Minibinder mutations against a Hyphomicrobiales cold-shock protein

The target was a cold-shock protein from Hyphomicrobiales, a member of a family known for binding single-stranded nucleic acids.

Target sequence: MNYAVASEEHDSAKAPGFPMPCGERVAGRIKWYDLVRGYGFVTISGRNVDAMLHGNVVPDSISFDSLLPGVTLDCEVMGTNRGLRVARIHSLDASTAEPEEQRAVSPMFPAMLKFFKWEKGFGFFFDPQGGDDIFIHYETLARCGIDHVLENQTWLIATIKTPKGQHVVNIAQYGP

Its site lay on strands bearing F115, F122, F124, F135, K114, K117, H137 and H167, with neighbouring loops and the helical residue E139. The binder was a 68-residue helical miniprotein.

Starting binder sequence: SEEFDISRWDVFIAVEMVLDYMAENGLESVDQVSTSTIYQIVSFVAEDRGVSDEELERIVEKVKEELQ

Predicted starting complex, target first:
Amino acid sequence: MNYAVASEEHDSAKAPGFPMPCGERVAGRIKWYDLVRGYGFVTISGRNVDAMLHGNVVPDSISFDSLLPGVTLDCEVMGTNRGLRVARIHSLDASTAEPEEQRAVSPMFPAMLKFFKWEKGFGFFFDPQGGDDIFIHYETLARCGIDHVLENQTWLIATIKTPKGQHVVNIAQYGP
Amino acid sequence: SEEFDISRWDVFIAVEMVLDYMAENGLESVDQVSTSTIYQIVSFVAEDRGVSDEELERIVEKVKEELQ
């Protein structure tokens, strides 16, 4: 009998809970979660398959900042016409998080903005290491309190680099 | 009802954004744009729909085809 499901109670008179949506209950481990884009992937324990984790299924009791690589989820997954996705999160175990030095997030480094298109909400930085351009979304600028940028201006940025590309997760003023 | 078919709009919007990137960089062919750049653009466009990596790759390929 499953008795440890957190935060599934209704406010009213302790009525029996609603039937849970159909889905396979599994243990998953966070591969990565992109705070800017609001999604990531979870490796399903004991299988060589990933499920997409969208922020819209993260309960209020779980901070998005806690969705770190290696963190274990007790969750339900379901198949869709686009692949496996997490349908519901029951609990999170942060004690399995990968050590900070093993995470993909870079330290802050200076980088020059190549361009930013405000009307479309995206732009790119030059990679100072000579790699592919580094993507930035306007929500990252907004979250970091930045409401104006200029082409060829240098900023301090932190990025996540994956096999599919590199994008900014933090940005701050670079000295005058 | 939905105002747009998101997947068709995803390709259309992503194509426009890749064209903007090409113009900003003085590029004449999508072959000069790295796949990671196109992937990042497509990921941005499709983020609301919660699409799989496989679908993102299909959208990337369709964007490349439209720009051929």

All structures and binding outcomes here were computed, and none was measured. Each variant was made from, and compared with, the baseline, meaning the best design up to that point.

Variant 1. N25G left predicted binding essentially unchanged. It removed an amide side chain from the binder's first helix. Neither the starting design nor the variant could be placed reliably on the target, so there were no contacts to compare. N25 was kept.

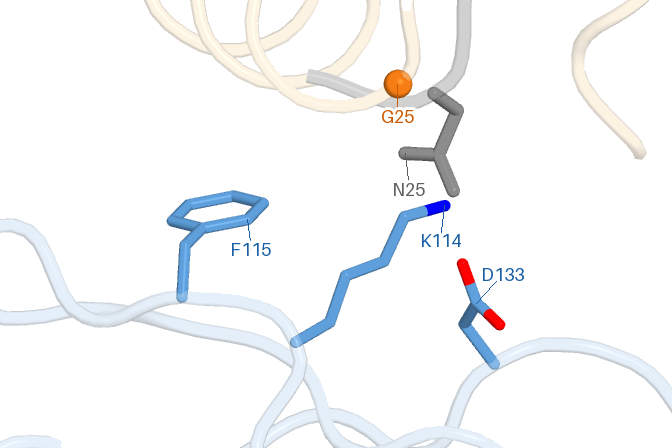
N25G near target K114, F115 and D133, with the old side chain gray, the new one orange and target residues blue. Each close-up shows one of several predicted models, with close polar atoms joined by dashes; the text counts only contacts that most of the models share.

Variant 2. M17Q underperformed in silico and was dropped. A hydrophobic side chain on the first helix became a polar one of similar length. Losing nonpolar surface may have mattered, but both designs lacked a dependable placement that could show this.

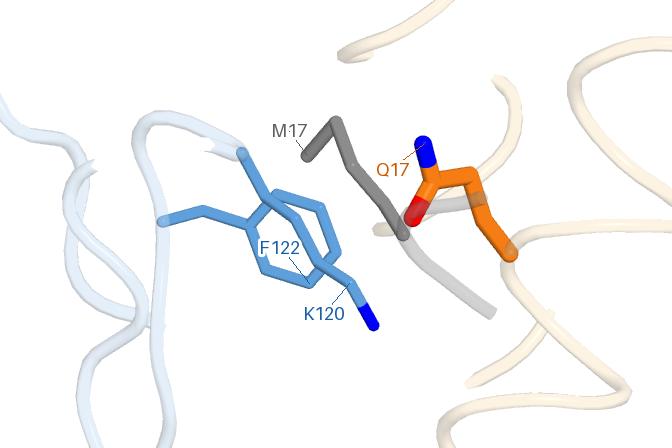
M17Q with target K120 and F122.

Variant 3. E24L was predicted to weaken binding. Leucine removed a negative charge from the first helix. The binding mode remained unresolved, leaving no contacts to explain the loss, and the glutamate stayed.

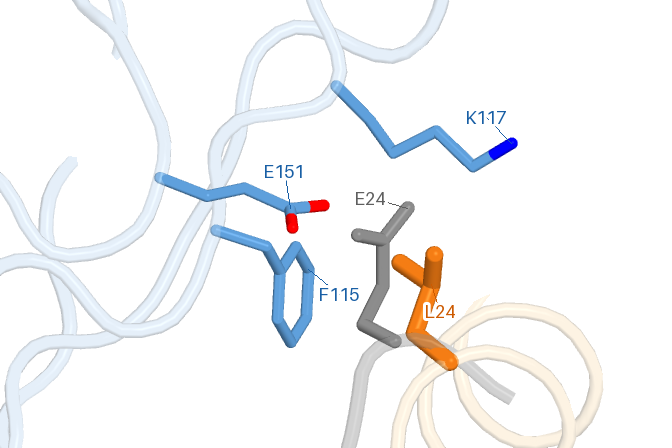
E24L beside target F115, K117 and E151.

Variant 4. With E24L, S34M and Y39K together, predicted binding was reduced. They altered the binder's first helix, the following loop and the second helix, again without yielding a credible complex. E24L had already done poorly alone, so the effects of the other two were unclear. None was kept.

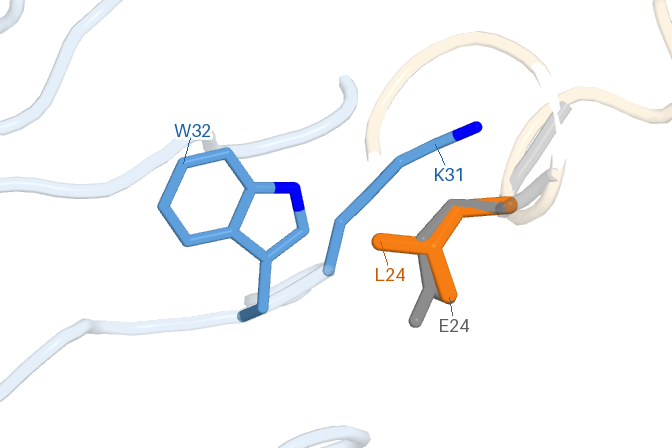
E24L with target K31 and W32, the old binder laid onto the new pose.

Variant 5. V51I made no appreciable difference in silico. It added a methylene group in the loop after the binder's second helix. The binder's position was uncertain with either residue, and the baseline stood.

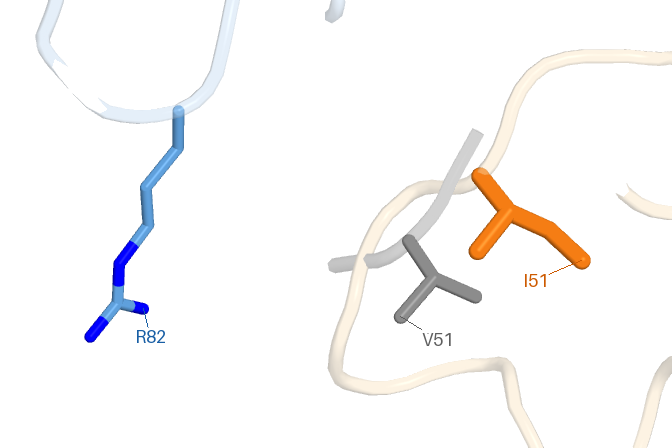
V51I near target R82.

Variant 6. N25Y underperformed the baseline in silico and was discarded. The aromatic ring may have been harder to accommodate than asparagine or glycine, though no trustworthy complex was available to support that inference.

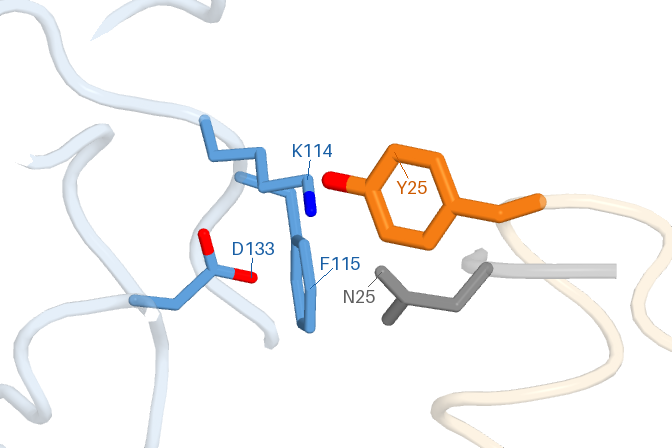
N25Y with target K114, F115 and D133.

Variant 7. Q40V was predicted to strengthen binding and became the baseline. The binder now took a well-defined position, with V40 on its second helix resting against target F124 and F135. A compact nonpolar side chain probably suited these rings better than glutamine, whose amide is costly to bury without hydrogen-bond partners.

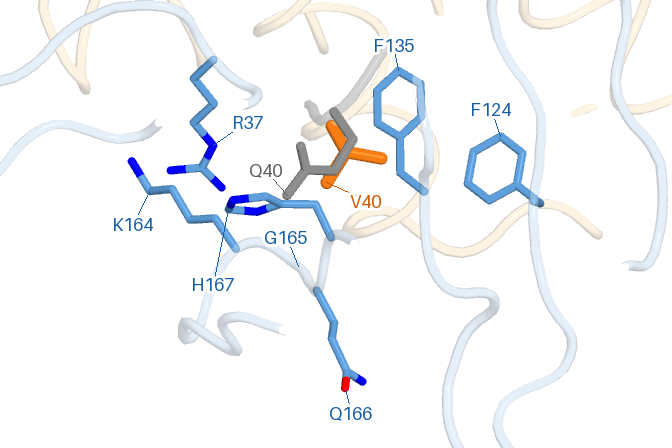
Q40V among target F124, F135, K164, G165 and H167.

Variant 8. N25E sharply reduced predicted binding and was rejected. In the baseline, binder N25 lay against target K114 and hydrogen-bonded to it. With glutamate, the complex lost its definition. A salt bridge to the lysine might have been expected, but the longer, charged side chain perhaps fitted poorly or was repelled by acidic neighbours such as target D133.

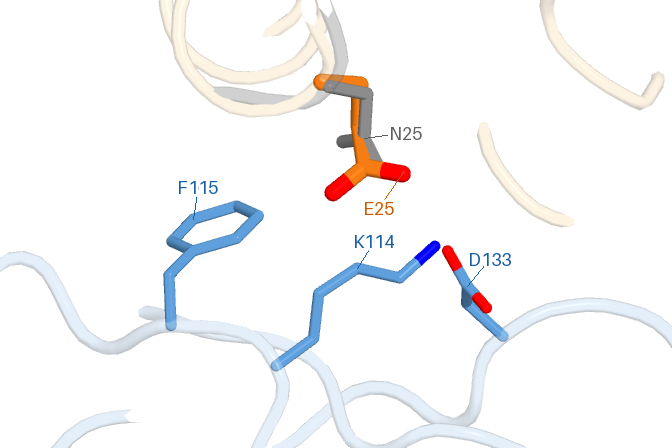
N25E with target K114, F115 and D133, the variant laid onto the earlier design's pose.

Variant 9. E57D performed about as well as the baseline in silico. E57, on the binder's third helix, had no persistent contact with the target, whereas D57 formed a salt bridge with target K164. Such ion pairs often add little when exposed to water, which may explain the flat result. The mutation was not adopted.

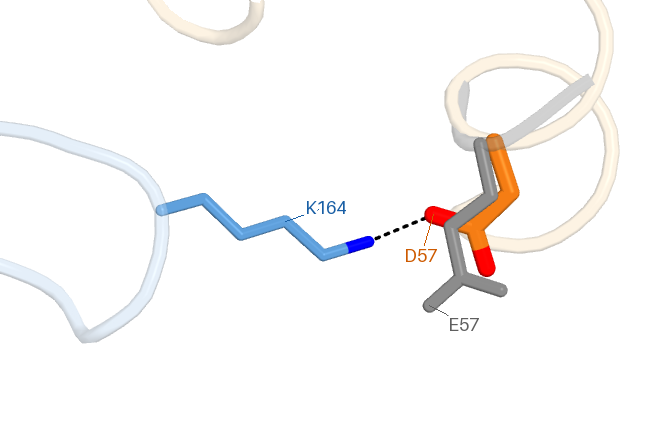
E57D and target K164, the old binder laid onto the new pose.

Variant 10. E57K also left predicted binding where it was. Like the glutamate, the lysine made no lasting contact with the target. Tolerance of either charge suggested that this position contributed little, and E57 remained.

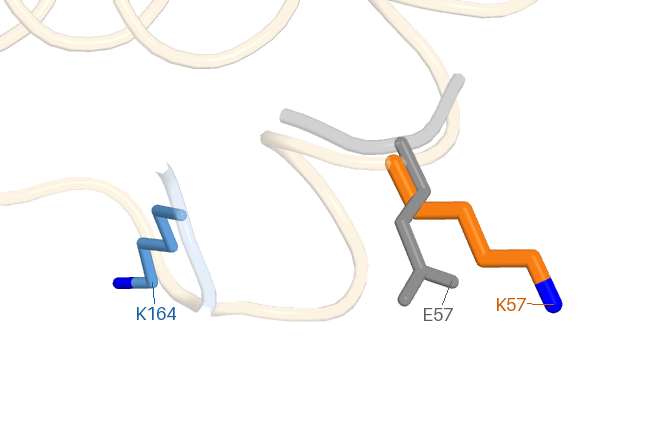
E57K near target K164.

Variant 11. N25S, Y39F and E47R together improved predicted binding greatly, and all three were carried forward. Binder S25 preserved the hydrogen bond to target K114 while giving up the asparagine's packing against it. On the second helix, F39 leaned on target K164 as the tyrosine had, suggesting that the hydroxyl was dispensable. Further along that helix, E47 had only grazed target R37, whereas R47 formed a salt bridge with target E139. That charge pairing was a plausible contributor, but the binder also shifted on the target, and no mutation could be credited individually.

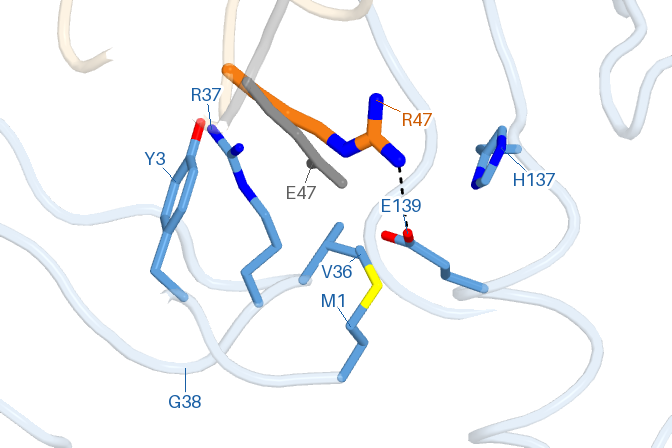
E47R with target R37, H137 and E139 among the surrounding residues.

Variant 12. A14I had no clear effect on predicted binding and was not retained. Neither side chain at this first-helix position engaged the target consistently, so the added hydrophobic bulk apparently had nothing there to cover.

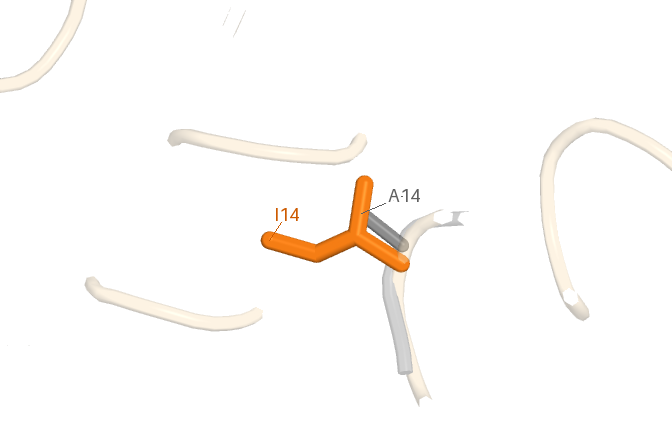
A14I, the old binder laid onto the new pose, with no target residue close enough to draw.

Variant 13. E24K underperformed by a wide margin in silico and was dropped. Binder E24 had lain against target F115 and formed a salt bridge with target K117. After the charge reversal, the binder could no longer be placed with confidence. Lysine probably turned attraction to K117 into repulsion. The earlier loss with uncharged leucine was also consistent with a preference for an acid here.

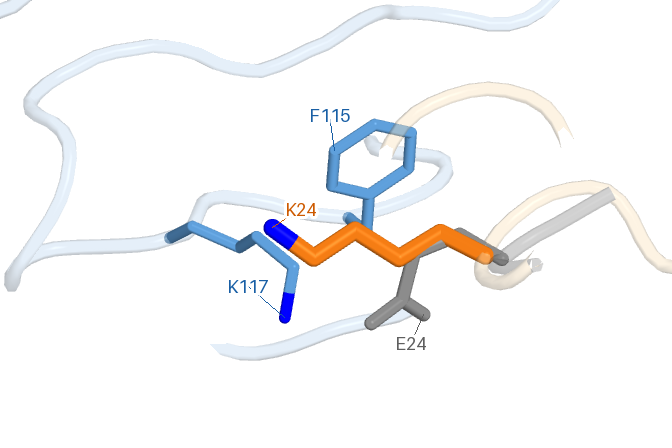
E24K with target F115 and K117, the variant laid onto the earlier design's pose.

Variant 14. With A46E, predicted binding was about the same. Neither residue at this second-helix position held a contact with the target. The binder moved, and its E57 gained a salt bridge with target K164, but as with D57 that pairing came with no evident benefit. A46 was kept.

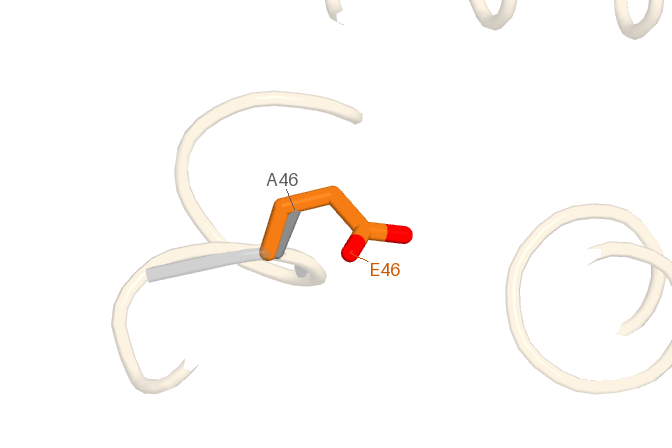
A46E, the old binder laid onto the new pose, with no target residue near enough to show.

Variant 15. M17W outperformed the baseline in silico and replaced it. Tryptophan contacted target F122 and F135, as methionine had, but offered a broad, rigid ring system. The binder repositioned, bringing its I41 against target F135 and its F44 against target H167. The gain may have come from fuller coverage of the aromatic surface, both directly and through that shift. This reading also fitted the earlier loss with polar glutamine.

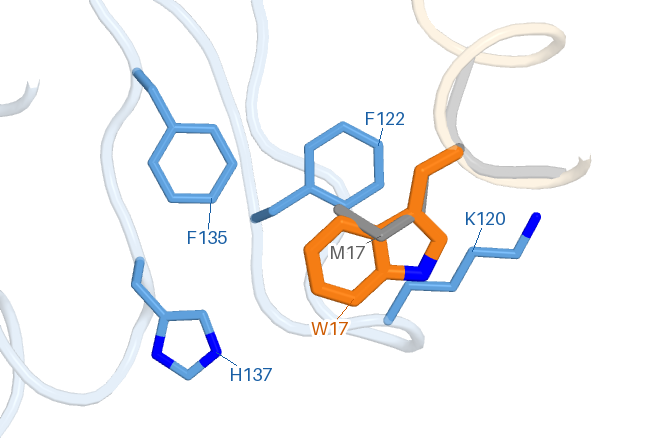
M17W with target K120, F122, F135 and H137.

Variant 16. E24K, V40F and S52T in combination were predicted to weaken binding severely, and none was kept. In the baseline, binder E24 touched target F115 and paired with target K117, despite lying near the like-charged target E151. Binder V40 sat against target F124 and F135, with a backbone-to-backbone hydrogen bond to target K164, while binder S52, in a loop, had no regular partner. The variant had no reliable binding mode. Phenylalanine may have crowded the space valine filled, but E24K alone had already caused a large loss, so neither V40F nor S52T could be judged.

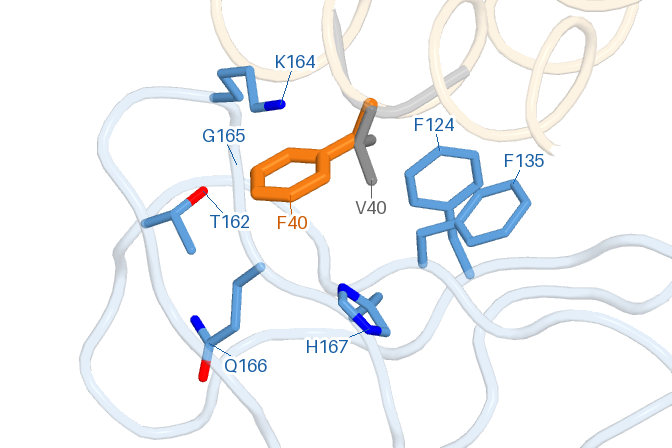
V40F among target F124, F135, K164 and H167, the variant laid onto the earlier design's pose.

The best design overall was variant 15, carrying M17W, N25S, Y39F, Q40V and E47R. It far outperformed the starting binder in silico, and its interface was predicted with confidence.

Final binder sequence: SEEFDISRWDVFIAVEWVLDYMAESGLESVDQVSTSTIFVIVSFVARDRGVSDEELERIVEKVKEELQ

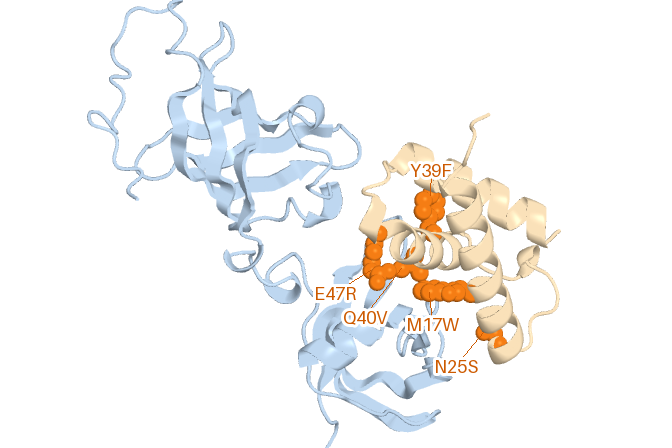
The whole final complex, with the target pale blue, the binder pale orange and side chains that differ from the start as orange spheres.

For this target, the predictions favored nonpolar coverage of the phenylalanines, supplied by the binder's first two helices. Single mutations supported a large aromatic at binder position 17, against target F122 and F135, and a compact hydrophobe at 40, against target F124 and F135. In the final model, binder Y21 covered target F115 and F124, T37 and I41 met target F124, I41 and F44 met target F135, and F44 also reached target H137 and H167. These four binder positions were never varied.

Around that core, the predictions favored matched polar partners, most clearly an acid at binder position 24 facing target K117. A small neutral hydrogen-bonding residue at 25 for target K114, a ring at 39 against target K164 and arginine at 47 for target E139 were favored as a set. The model also paired binder D20 with target K120, binder D53 with target K164, binder S34 and S36 with target D132, and binder Y21 with target D133, though these pairings were not tested individually.

The predictions disfavored glutamine at binder positions 17 and 40, lysine or leucine at 24, and glutamate or tyrosine at 25. The mutations tried at 14, 46, 51 and 57 offered no predicted advantage, even when they added a salt bridge.